Notes on redesigning a minibinder against a DUF306 domain-containing protein

The target is a DUF306 domain-containing protein from Lawsonella, and the sequence shown may be only one domain of it: MKRFPIRTLRAPLAGALALIASTALSTGIASACLPQPTPIIEGINWHYLSPDGGHLKLENGKVSGSDSCNLVFGNYTITRSPAGNVLTFGPIATTSRYCSQGQATQQAFTALFSRPNGYKVVTLPGGEQHLSLYLAGTKGVLSTNTMVFSNRNTHPEKH
The binder is a 65-residue minibinder, which began as: QDDDEPGRLRIRIISPDDPDDPETQKEAKEVAKEFLEVNRKKFPGRKATATLEEAGKSKEVRISQ

Backbone model:
């Protein structure tokens, strides 16, 4: 149908080097010039890597889970931008219980829900996946506000 | 837990949008209603009051259950 933008994302043939080379080696040099594949984060129950726990699942535009103390539920959107894909939450409904433990975790989730988030997924040896959520535009630079989740339950609540 | 206490369930709505905007209030009401539906087994028959919060502002949004 359209033949004009041969460098568009819809023309993967011309981008075989542009797309596949970056995924094969991840050397950083070639990857700097290539769009990165969008990791799949929906349909997975993501467990926050914190002693307090917490988890989120994203599915069909809805997020559900817990900030360790309170249930959370609400909307999300994933939007594409020149800096990469951005995960934005809101509105998010939570219960309002007080828990004497996990207040830093609750504050982290509140911040996560109030900001645009860049994300990336890393697959570890053995197949475990980690999702990092960070302030969009910072390219995943670690900070006190970066949250890391696992696709495996590292804090089983019922035992 | 809150199931054992009298009164309405308090739901907090976190949104980056202006709580005085009617579209923001409509979306918050919809999400709060969905919250109650998804968690019906935990809060059977509970009525709820939602508070929409943004940047030091808040607006109560009534939910009929």
């Amino acid at each position: 149908m359209k033949r004009f933008p041969i460098r568009t994302l819809r023309a993967p043939l011309a981008g075989a080097l542009a797309l596949i080379a970056s995924t094969a080696l991840s050397t950083g040099i070639a990857s700097a010039c290539l769009p990165q594949p969008t990791p799949i984060i929906e349909g997975i129950n993501w467990h926050y890597l914190s002693p307090d726990g917490g988890h989120l699942k994203l599915e069909n535009g809805k997020v559900s889970g817990s900030d360790s103390c309170n249930l959370v539920f609400g909307n999300y959107t994933i939007t594409r931008s020149p800096a990469g894909n951005v995960l934005t939450f809101g509105p998010i409904a939570t219960t309002s219980r007080y828990c004497s433990q996990g207040q830093a975790t609750q504050q982290a989730f509140t911040a996560l829900f109030s900001r645009p988030n860049g994300y990336k997924v890393v697959t570890l040896p053995g197949g475990e996946q980690h999702l990092s959520l960070y302030l969009a535009g910072t390219k995943g630079v670690l900070s006190t506000n970066t949250m890391v989740f696992s696709n495996r339950n590292t804090h089983p609540e019922k035992h | 837990q809150d199931d054992d206490e009298p009164g309405r369930l308090r739901i907090r709505i976190i949104s980056p949008d202006d709580p005085d905007d009617p579209e923001t209030q409509k979306e918050a009401k919809e999400v709060a209603k969905e919250f109650l539906e998804v968690n019906r087994k935990k809060f059977p028959g509970r009525k709820a009051t939602a508070t929409l919060e943004e940047a030091g502002k808040s607006k109560e949004v009534r939910i009929s259950q």
Every structure and every change in binding described here was computed by a model; none of it was measured.

Round 1 made four swaps: Q1→G, P16→K, E27→R and K42→R. Q1, in the binder's loose leading end, had no steady contact. P16, in the loop after the first strand, only grazed the target's F89. On the first helix, E27 rested against the target's P91 and K42 against its L71. Here's my read on the four together: probably a gain in affinity, so this version became the running best. R27 and R42 kept their predecessors' contacts, and K16 now brushed the target's T88. Elsewhere, the binder's R10 gained a paired backbone hydrogen bond with S96, and V31 reached A93. Those extra contacts may account for the gain, but nothing here shows which swap produced them.

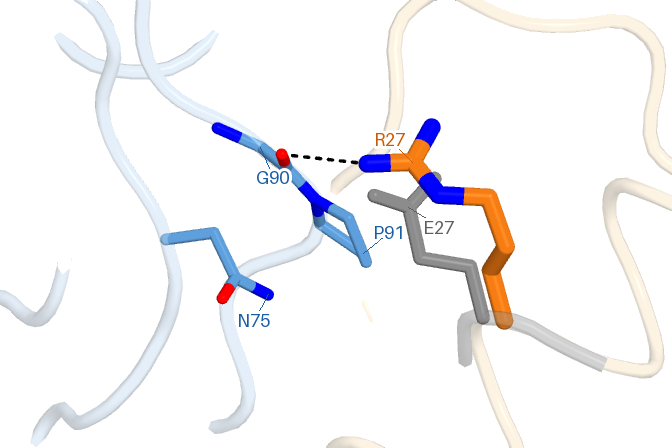
E27→R on the binder, with the target's N75, G90 and P91; the old side chain is gray, the new one orange and the target's residues blue. Dashes in these pictures mark polar contacts in a single prediction; a bond that most other predictions lack is treated as absent in the text.

Round 2 changed three neighbors in the binder's first strand: R12→Q, I13→W and I14→R. R12 paired backbone to backbone with the target's T94, and I13 sat on A93. I14 paired with I92 through its backbone while its side chain lay against T110 and F113. Computed for the trio: far weaker binding to the target, and the running best stayed put. The model could not settle on a docked arrangement, so there were no new contacts to read. One plausible factor is the charge that R14 would bring to a spot where an oily side chain had been touching F113, though three swaps at once leave the blame shared.

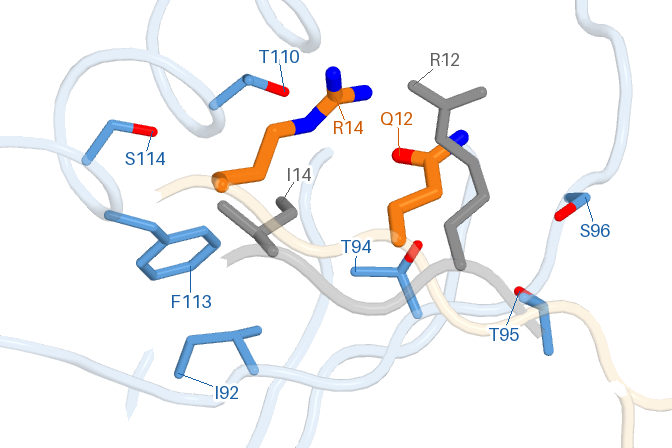
I14→R and R12→Q laid onto the earlier design's pose, with the target's I92, T94, T95, S96, T110, F113 and S114.

Round 3 took R8→Y at the start of the first strand, and K29→V and R40→K on the first helix. None of the three old residues had a steady contact with the target. The binder bearing these swaps was predicted to perform about like the running best, which was kept unchanged. The new residues made no steady contact either. That probably explains the flat result: side chains away from the interface have little direct say in binding.

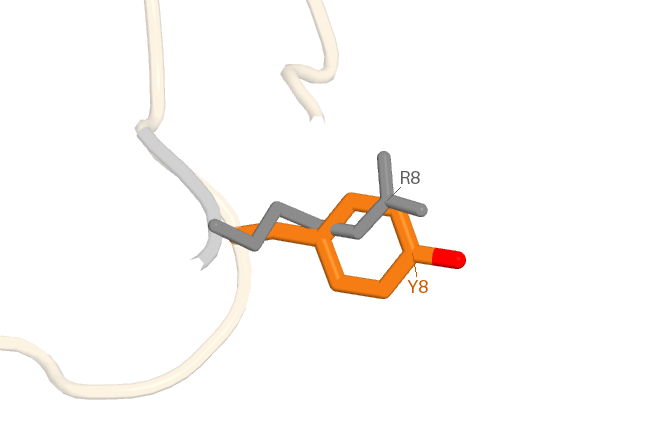
R8→Y on the binder, with no target residue close enough to be drawn.

Round 4 combined R10→A, E34→I and R42→A. R10, in the first strand, held two backbone hydrogen bonds to the target's S96. E34, on the helix, formed a salt bridge with K62 and also lay against F73. R42, further along the helix, covered L71. Here's my read on the set: probably a large loss in affinity, and it was not carried forward. A10 kept both backbone bonds, since those don't depend on the side chain. I34 still touched F73 but had no charge to offer K62, and A42 no longer reached L71. K16 picked up T88, while V31 let go of A93. The lost salt bridge is a likely contributor, though not one this round can isolate.

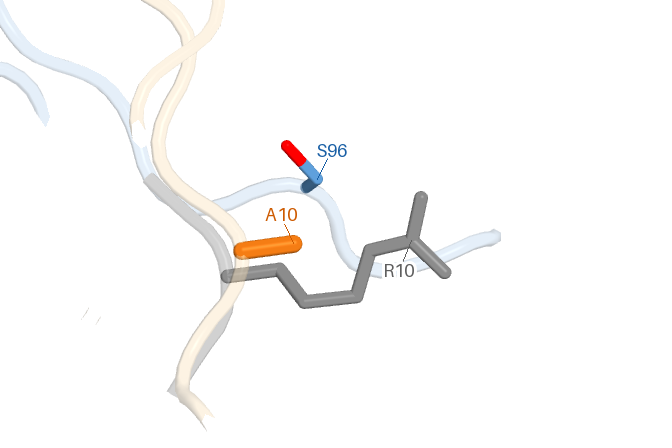
R10→A on the binder, with the target's S96.

Round 5 swapped I11→Y, R12→L and I14→M in the strand, and V31→W on the helix. I11 sat on the target's A93, R12 paired with T94, and I14 paired with I92 and covered T110 and F113. V31 touched F73, P91 and A93. Computed for this combination: much weaker binding to the target, so the running best stood. No trustworthy docked pose came back, and the contacts therefore can't say why. Crowding is a reasonable guess, since tryptophan is far bulkier than the valine it replaced.

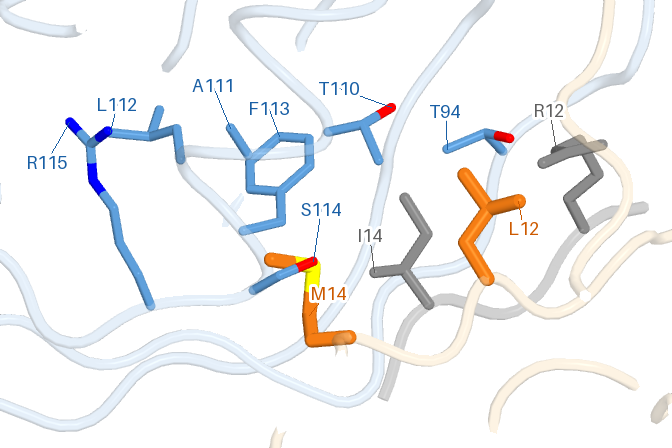
I14→M and R12→L laid onto the earlier design's pose, with the target's T94, T110, A111, L112, F113, S114 and R115.

Round 6 brought K16→T in the loop, with E34→F and N39→R on the helix. K16 was only brushing the target's T88, and N39 was doing much the same to L71. E34 had the larger job, with its salt bridge to K62 and its contact with F73. The binder bearing these swaps was predicted to fall far short of the running best, which remained in place. Again the model gave no dependable pose. F34 is aromatic and might have suited F73, but it cannot answer the positive charge on K62, and that may be part of the trouble.

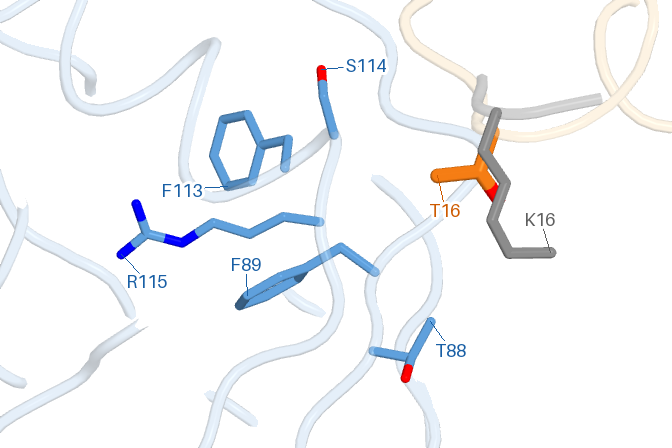
K16→T on the binder, with the target's T88, F89, F113, S114 and R115.

Round 7 tried S15→F at the end of the strand, and R27→M and F35→Y on the helix. S15 and R27 both rested on the target's P91. F35 had the broadest contact of the three, lying across L71, F73, A93 and T95. My read on this group: probably a heavy loss in affinity, so nothing was adopted. With no reliable pose, the new contacts are unknown. Tyrosine keeps the ring of phenylalanine but adds a polar hydroxyl, which may sit poorly among mostly oily neighbors; the other two swaps could matter just as much.

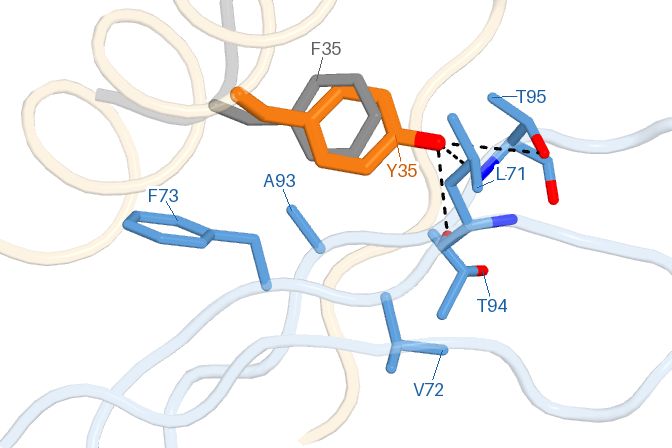
F35→Y on the binder, with the target's L71, V72, F73, A93, T94 and T95.

Round 8 was a pair: I14→N in the strand and R42→Y on the helix. I14 paired with the target's I92 and covered T110 and F113, while R42 lay on L71. Computed for the pair: far weaker binding to the target, and the running best was kept. N14 held the backbone pairing with I92 but lost both side-chain contacts. Y42 still covered L71, and V31 gave up A93. Since position 42 kept its contact, the likelier culprit is N14, whose small polar side chain is a poor stand-in for isoleucine beside F113.

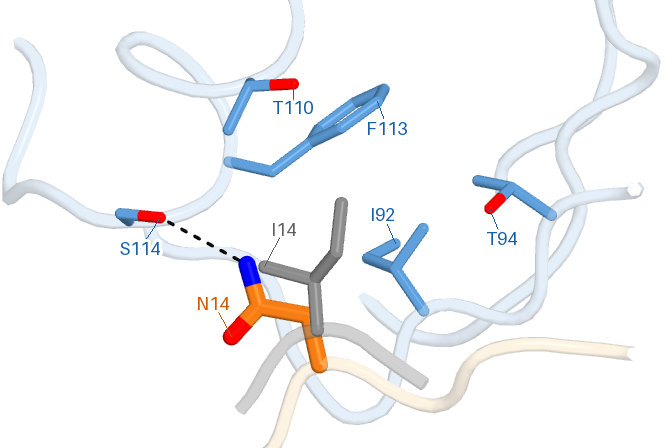
I14→N on the binder, with the target's I92, T94, T110, F113 and S114.

Round 9 made the swaps R12→M, I13→L and S15→R in the strand, with F35→L on the helix. R12 paired with the target's T94, I13 sat on A93, S15 touched P91, and F35 spanned L71, F73, A93 and T95. The binder bearing them was predicted to do far worse than the running best, and it was dropped. This time there was a pose, but a shifted one. R10 now paired with T94 instead of S96, and M12 paired with I92 and touched T110. I14 lost its pairing with I92. L13 moved to P91, R15 touched nothing steadily, and L35 kept F73 and A93, added T94, and lost L71 and T95. R8 and L9 found new contacts at S96 and T95. The displaced strand probably explains much of the loss, but not which swap displaced it.

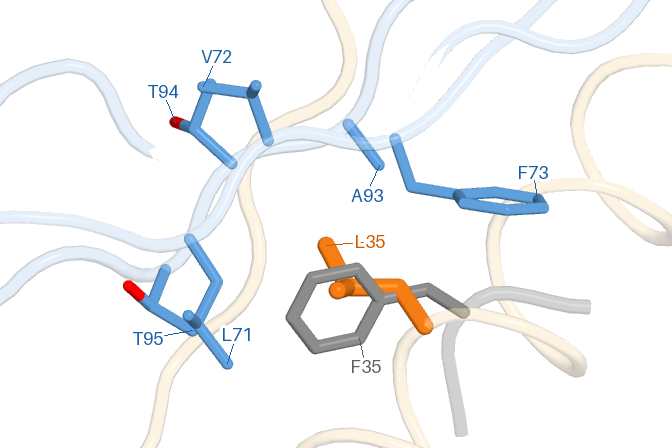
F35→L on the binder, with the target's L71, V72, F73, A93, T94 and T95.

Round 10 took R12→I, I13→T and S15→E in the strand, plus E34→Q on the helix. The old residues paired with the target's T94 (R12), sat on A93 (I13), touched P91 (S15), and bridged to K62 while lying on F73 (E34). My read on the four: probably a very large loss in affinity, with the running best unchanged. No confident arrangement emerged. Glutamine is close to glutamate in size but carries no charge, so it could not have kept the salt bridge to K62; that may have hurt, alongside three changes in the strand.

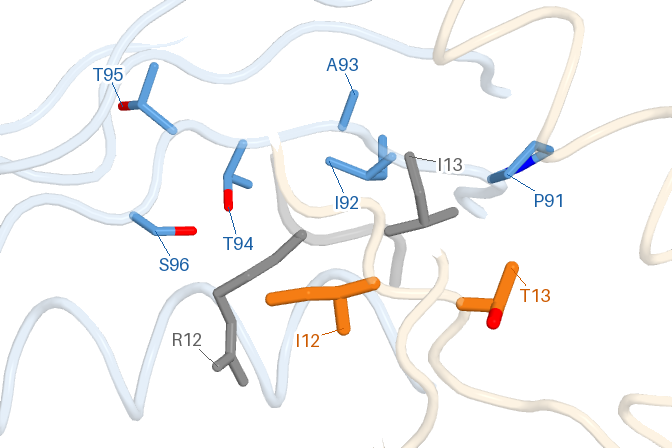
R12→I and I13→T laid onto the earlier design's pose, with the target's P91, I92, A93, T94, T95 and S96.

Round 11 put in K16→R, V31→A, F35→W and F43→W. K16 grazed the target's T88, and V31 touched F73, P91 and A93. F35 covered L71, F73, A93 and T95, and F43, in the loop after the helix, covered L71 and T95. Computed for this set: weaker binding to the target, so it was set aside. Yet several contacts grew. R16 reached T88 and S114, and W35 kept all its old neighbors, added V72, and made a side-chain hydrogen bond to the backbone of L71. On the other side, A31 kept only P91, and W43 lost T95. The smaller alanine may have cost more than the tryptophan at 35 returned.

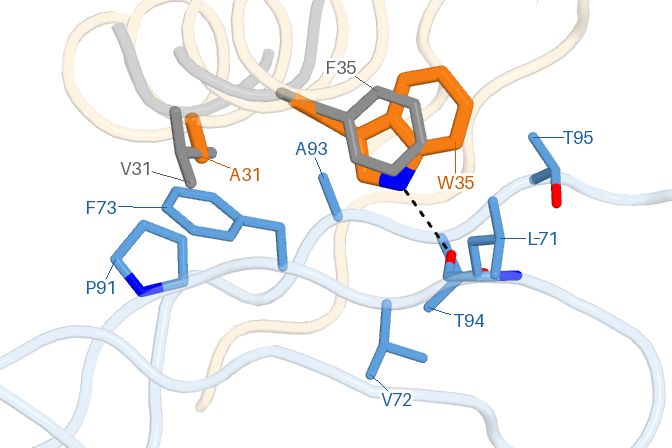
F35→W and V31→A on the binder, with the target's L71, V72, F73, P91, A93, T94 and T95.

Round 12 paired I11→G in the strand with F35→I on the helix. I11 sat on the target's A93, and F35 lay across L71, F73, A93 and T95. The binder bearing both was predicted to trail the running best by a wide margin, and the running best stayed. The model offered no firm pose. Glycine has no side chain to cover anything, and isoleucine lacks the flat ring of phenylalanine, so lost oily contact is a fair suspicion.

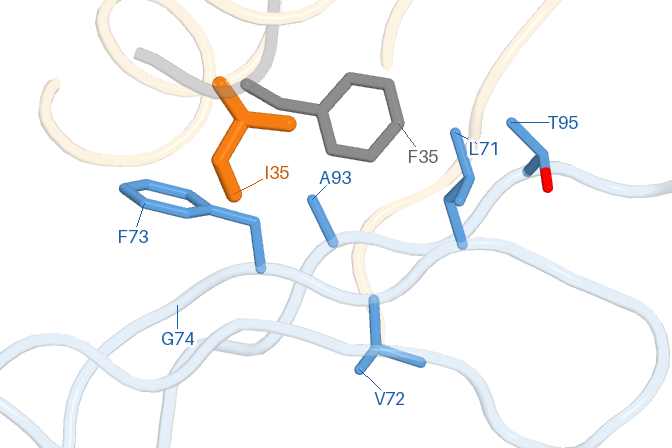
F35→I laid onto the earlier design's pose, with the target's L71, V72, F73, G74, A93 and T95.

Round 13 swapped F43→Y in the loop after the helix and E54→H in the second strand. F43 covered the target's L71 and T95, while E54 had no steady contact. My read on the two: probably a gain in affinity, and this version became the new running best. Y43 kept T95 but not L71, H54 just brushed S114, and K16 settled more firmly on T88. These are small changes, and they don't clearly explain the improvement.

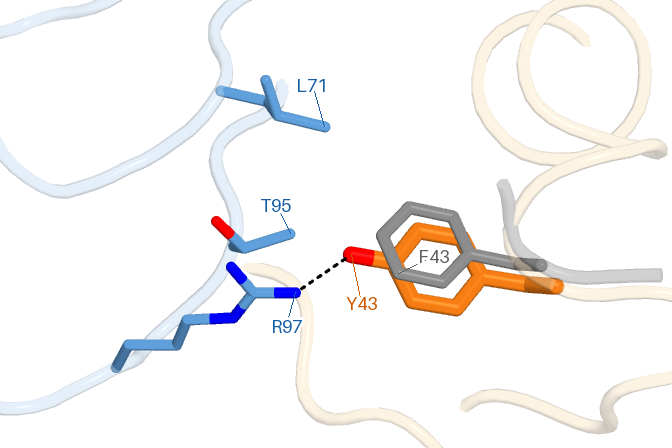
F43→Y on the binder, with the target's L71, T95 and R97.

Round 14 tried R12→H, I13→L, F35→L and R42→Q. In the new running best, R12 paired with the target's T94 and its side chain also hydrogen-bonded to T110. I13 sat on A93, F35 covered L71, F73, A93 and T95, and R42 lay on L71. Computed for the four: far weaker binding to the target, so none was kept. H12 held the backbone pairing but lost T110. L13 still sat on A93. L35 gained T94 but lost L71 and T95, Q42 only skimmed L71, and K16 lost T88. The smaller, ringless leucine at 35 is one likely cause among several.

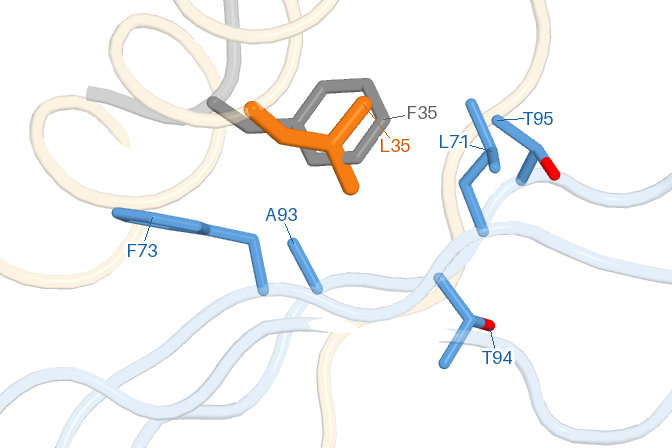
F35→L on the binder, with the target's L71, F73, A93, T94 and T95.

Round 15 made D2→P and S64→P near the two ends of the binder, and I11→L in the first strand. Neither D2 nor S64 had a steady contact; I11 sat on the target's A93. The binder bearing these swaps was predicted to outperform the running best, and it took over that place. P2 and P64 still touched nothing steadily, while L11 moved from A93 to T95. Leucine is as oily as isoleucine but shaped differently, which may suit this spot, though the prolines could have helped in ways the contacts don't show.

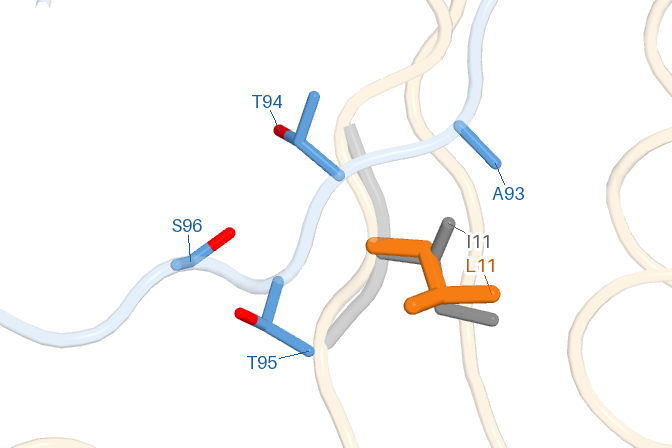
I11→L on the binder, with the target's A93, T94, T95 and S96.

Round 16 combined R10→Y, E34→D, R42→Q and Y43→R. R10 held its two backbone bonds to the target's S96, E34 bridged to K62 and lay on F73, R42 covered L71, and Y43 covered L71 and T95. My read on the group: probably a loss in affinity, and the running best was retained. Y10 kept both backbone bonds. D34 kept the salt bridge but lost F73, perhaps because aspartate is shorter. Q42 and R43 made no steady contact, so the covering over L71 thinned as well.

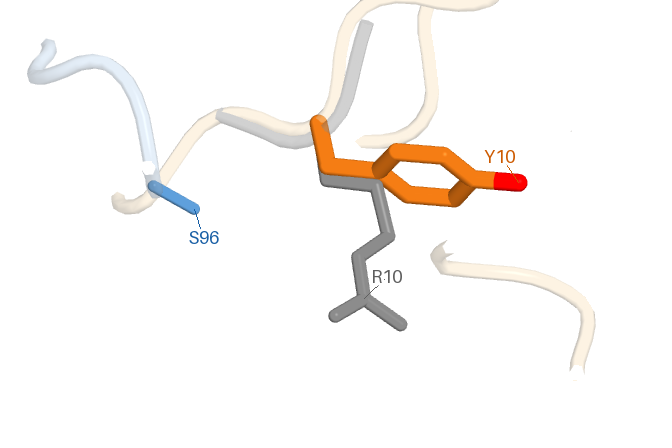
R10→Y on the binder, with the target's S96.

Round 17 took I14→T and S15→T, side by side in the strand. I14 paired with the target's I92 and covered T110 and F113; S15 now only grazed F113 and S114. Computed for the pair: weaker binding to the target, so the running best held. T14 kept the pairing and F113 but lost T110, and T15 merely brushed S114. Threonine is smaller and more polar than isoleucine, which probably left this spot less well filled.

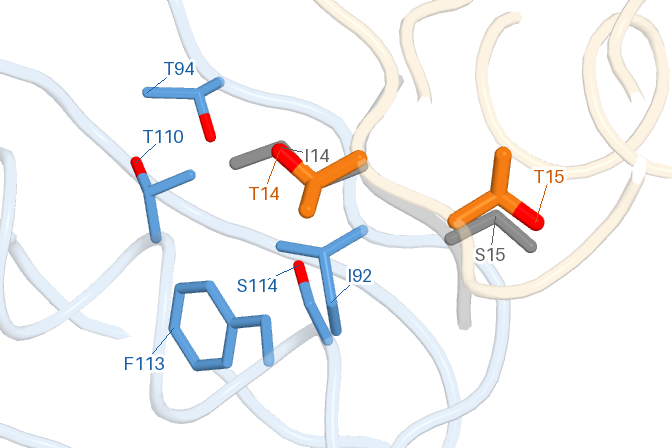
I14→T and S15→T on the binder, with the target's I92, T94, T110, F113 and S114.

The best design overall was therefore the one from round 15, predicted to bind far better than the start. It carries Q1→G, D2→P, I11→L, P16→K, E27→R, K42→R, F43→Y, E54→H and S64→P: GPDDEPGRLRLRIISKDDPDDPETQKRAKEVAKEFLEVNRKRYPGRKATATLEHAGKSKEVRIPQ

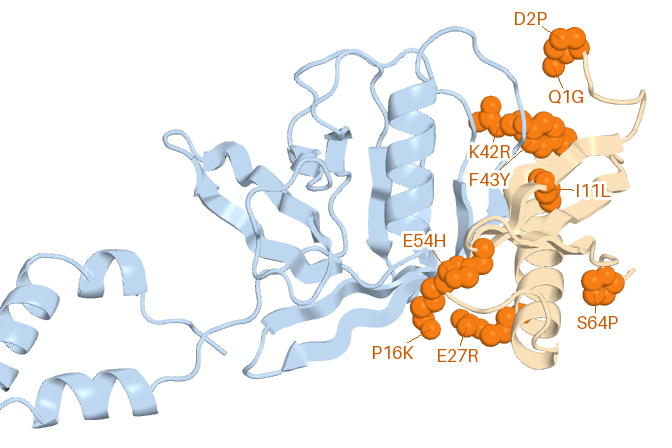
The whole final complex, with the target pale blue, the binder pale orange, and the side chains that differ from the start shown as orange spheres.

What does this target want from a binder, as far as the predictions go? First, a strand that pairs with its edge: the binder's R10, R12 and I14 line up with the target's S96, T94 and I92. Position 14 favors a well-sized oily side chain against T110 and F113; asparagine and threonine there kept the pairing but lost contact, and both came with predicted losses. R12 also reaches T110, and every replacement tried there came in a losing set, always with company.

Second, the helix favors a large aromatic at 35, over L71, F73, A93 and T95. Tyrosine, leucine, isoleucine and tryptophan all appeared in losing sets, though never alone. Position 34 favors glutamate, which can both bridge to K62 and touch F73. Uncharged replacements went with large predicted losses, and the shorter aspartate with a more moderate one. Valine at 31 looks well sized, since both alanine and tryptophan came in losing sets.

Around the rim, the predictions favor arginine at 27 and 42, lysine at 16, tyrosine at 43 and leucine at 11, each with the doubt that it arrived alongside other swaps. Things to avoid are polar or charged side chains facing F113, an uncharged partner for K62, and thin cover over L71. Keeping the backbone bonds was not enough by itself, and neither was adding contacts at one position while giving them up at another.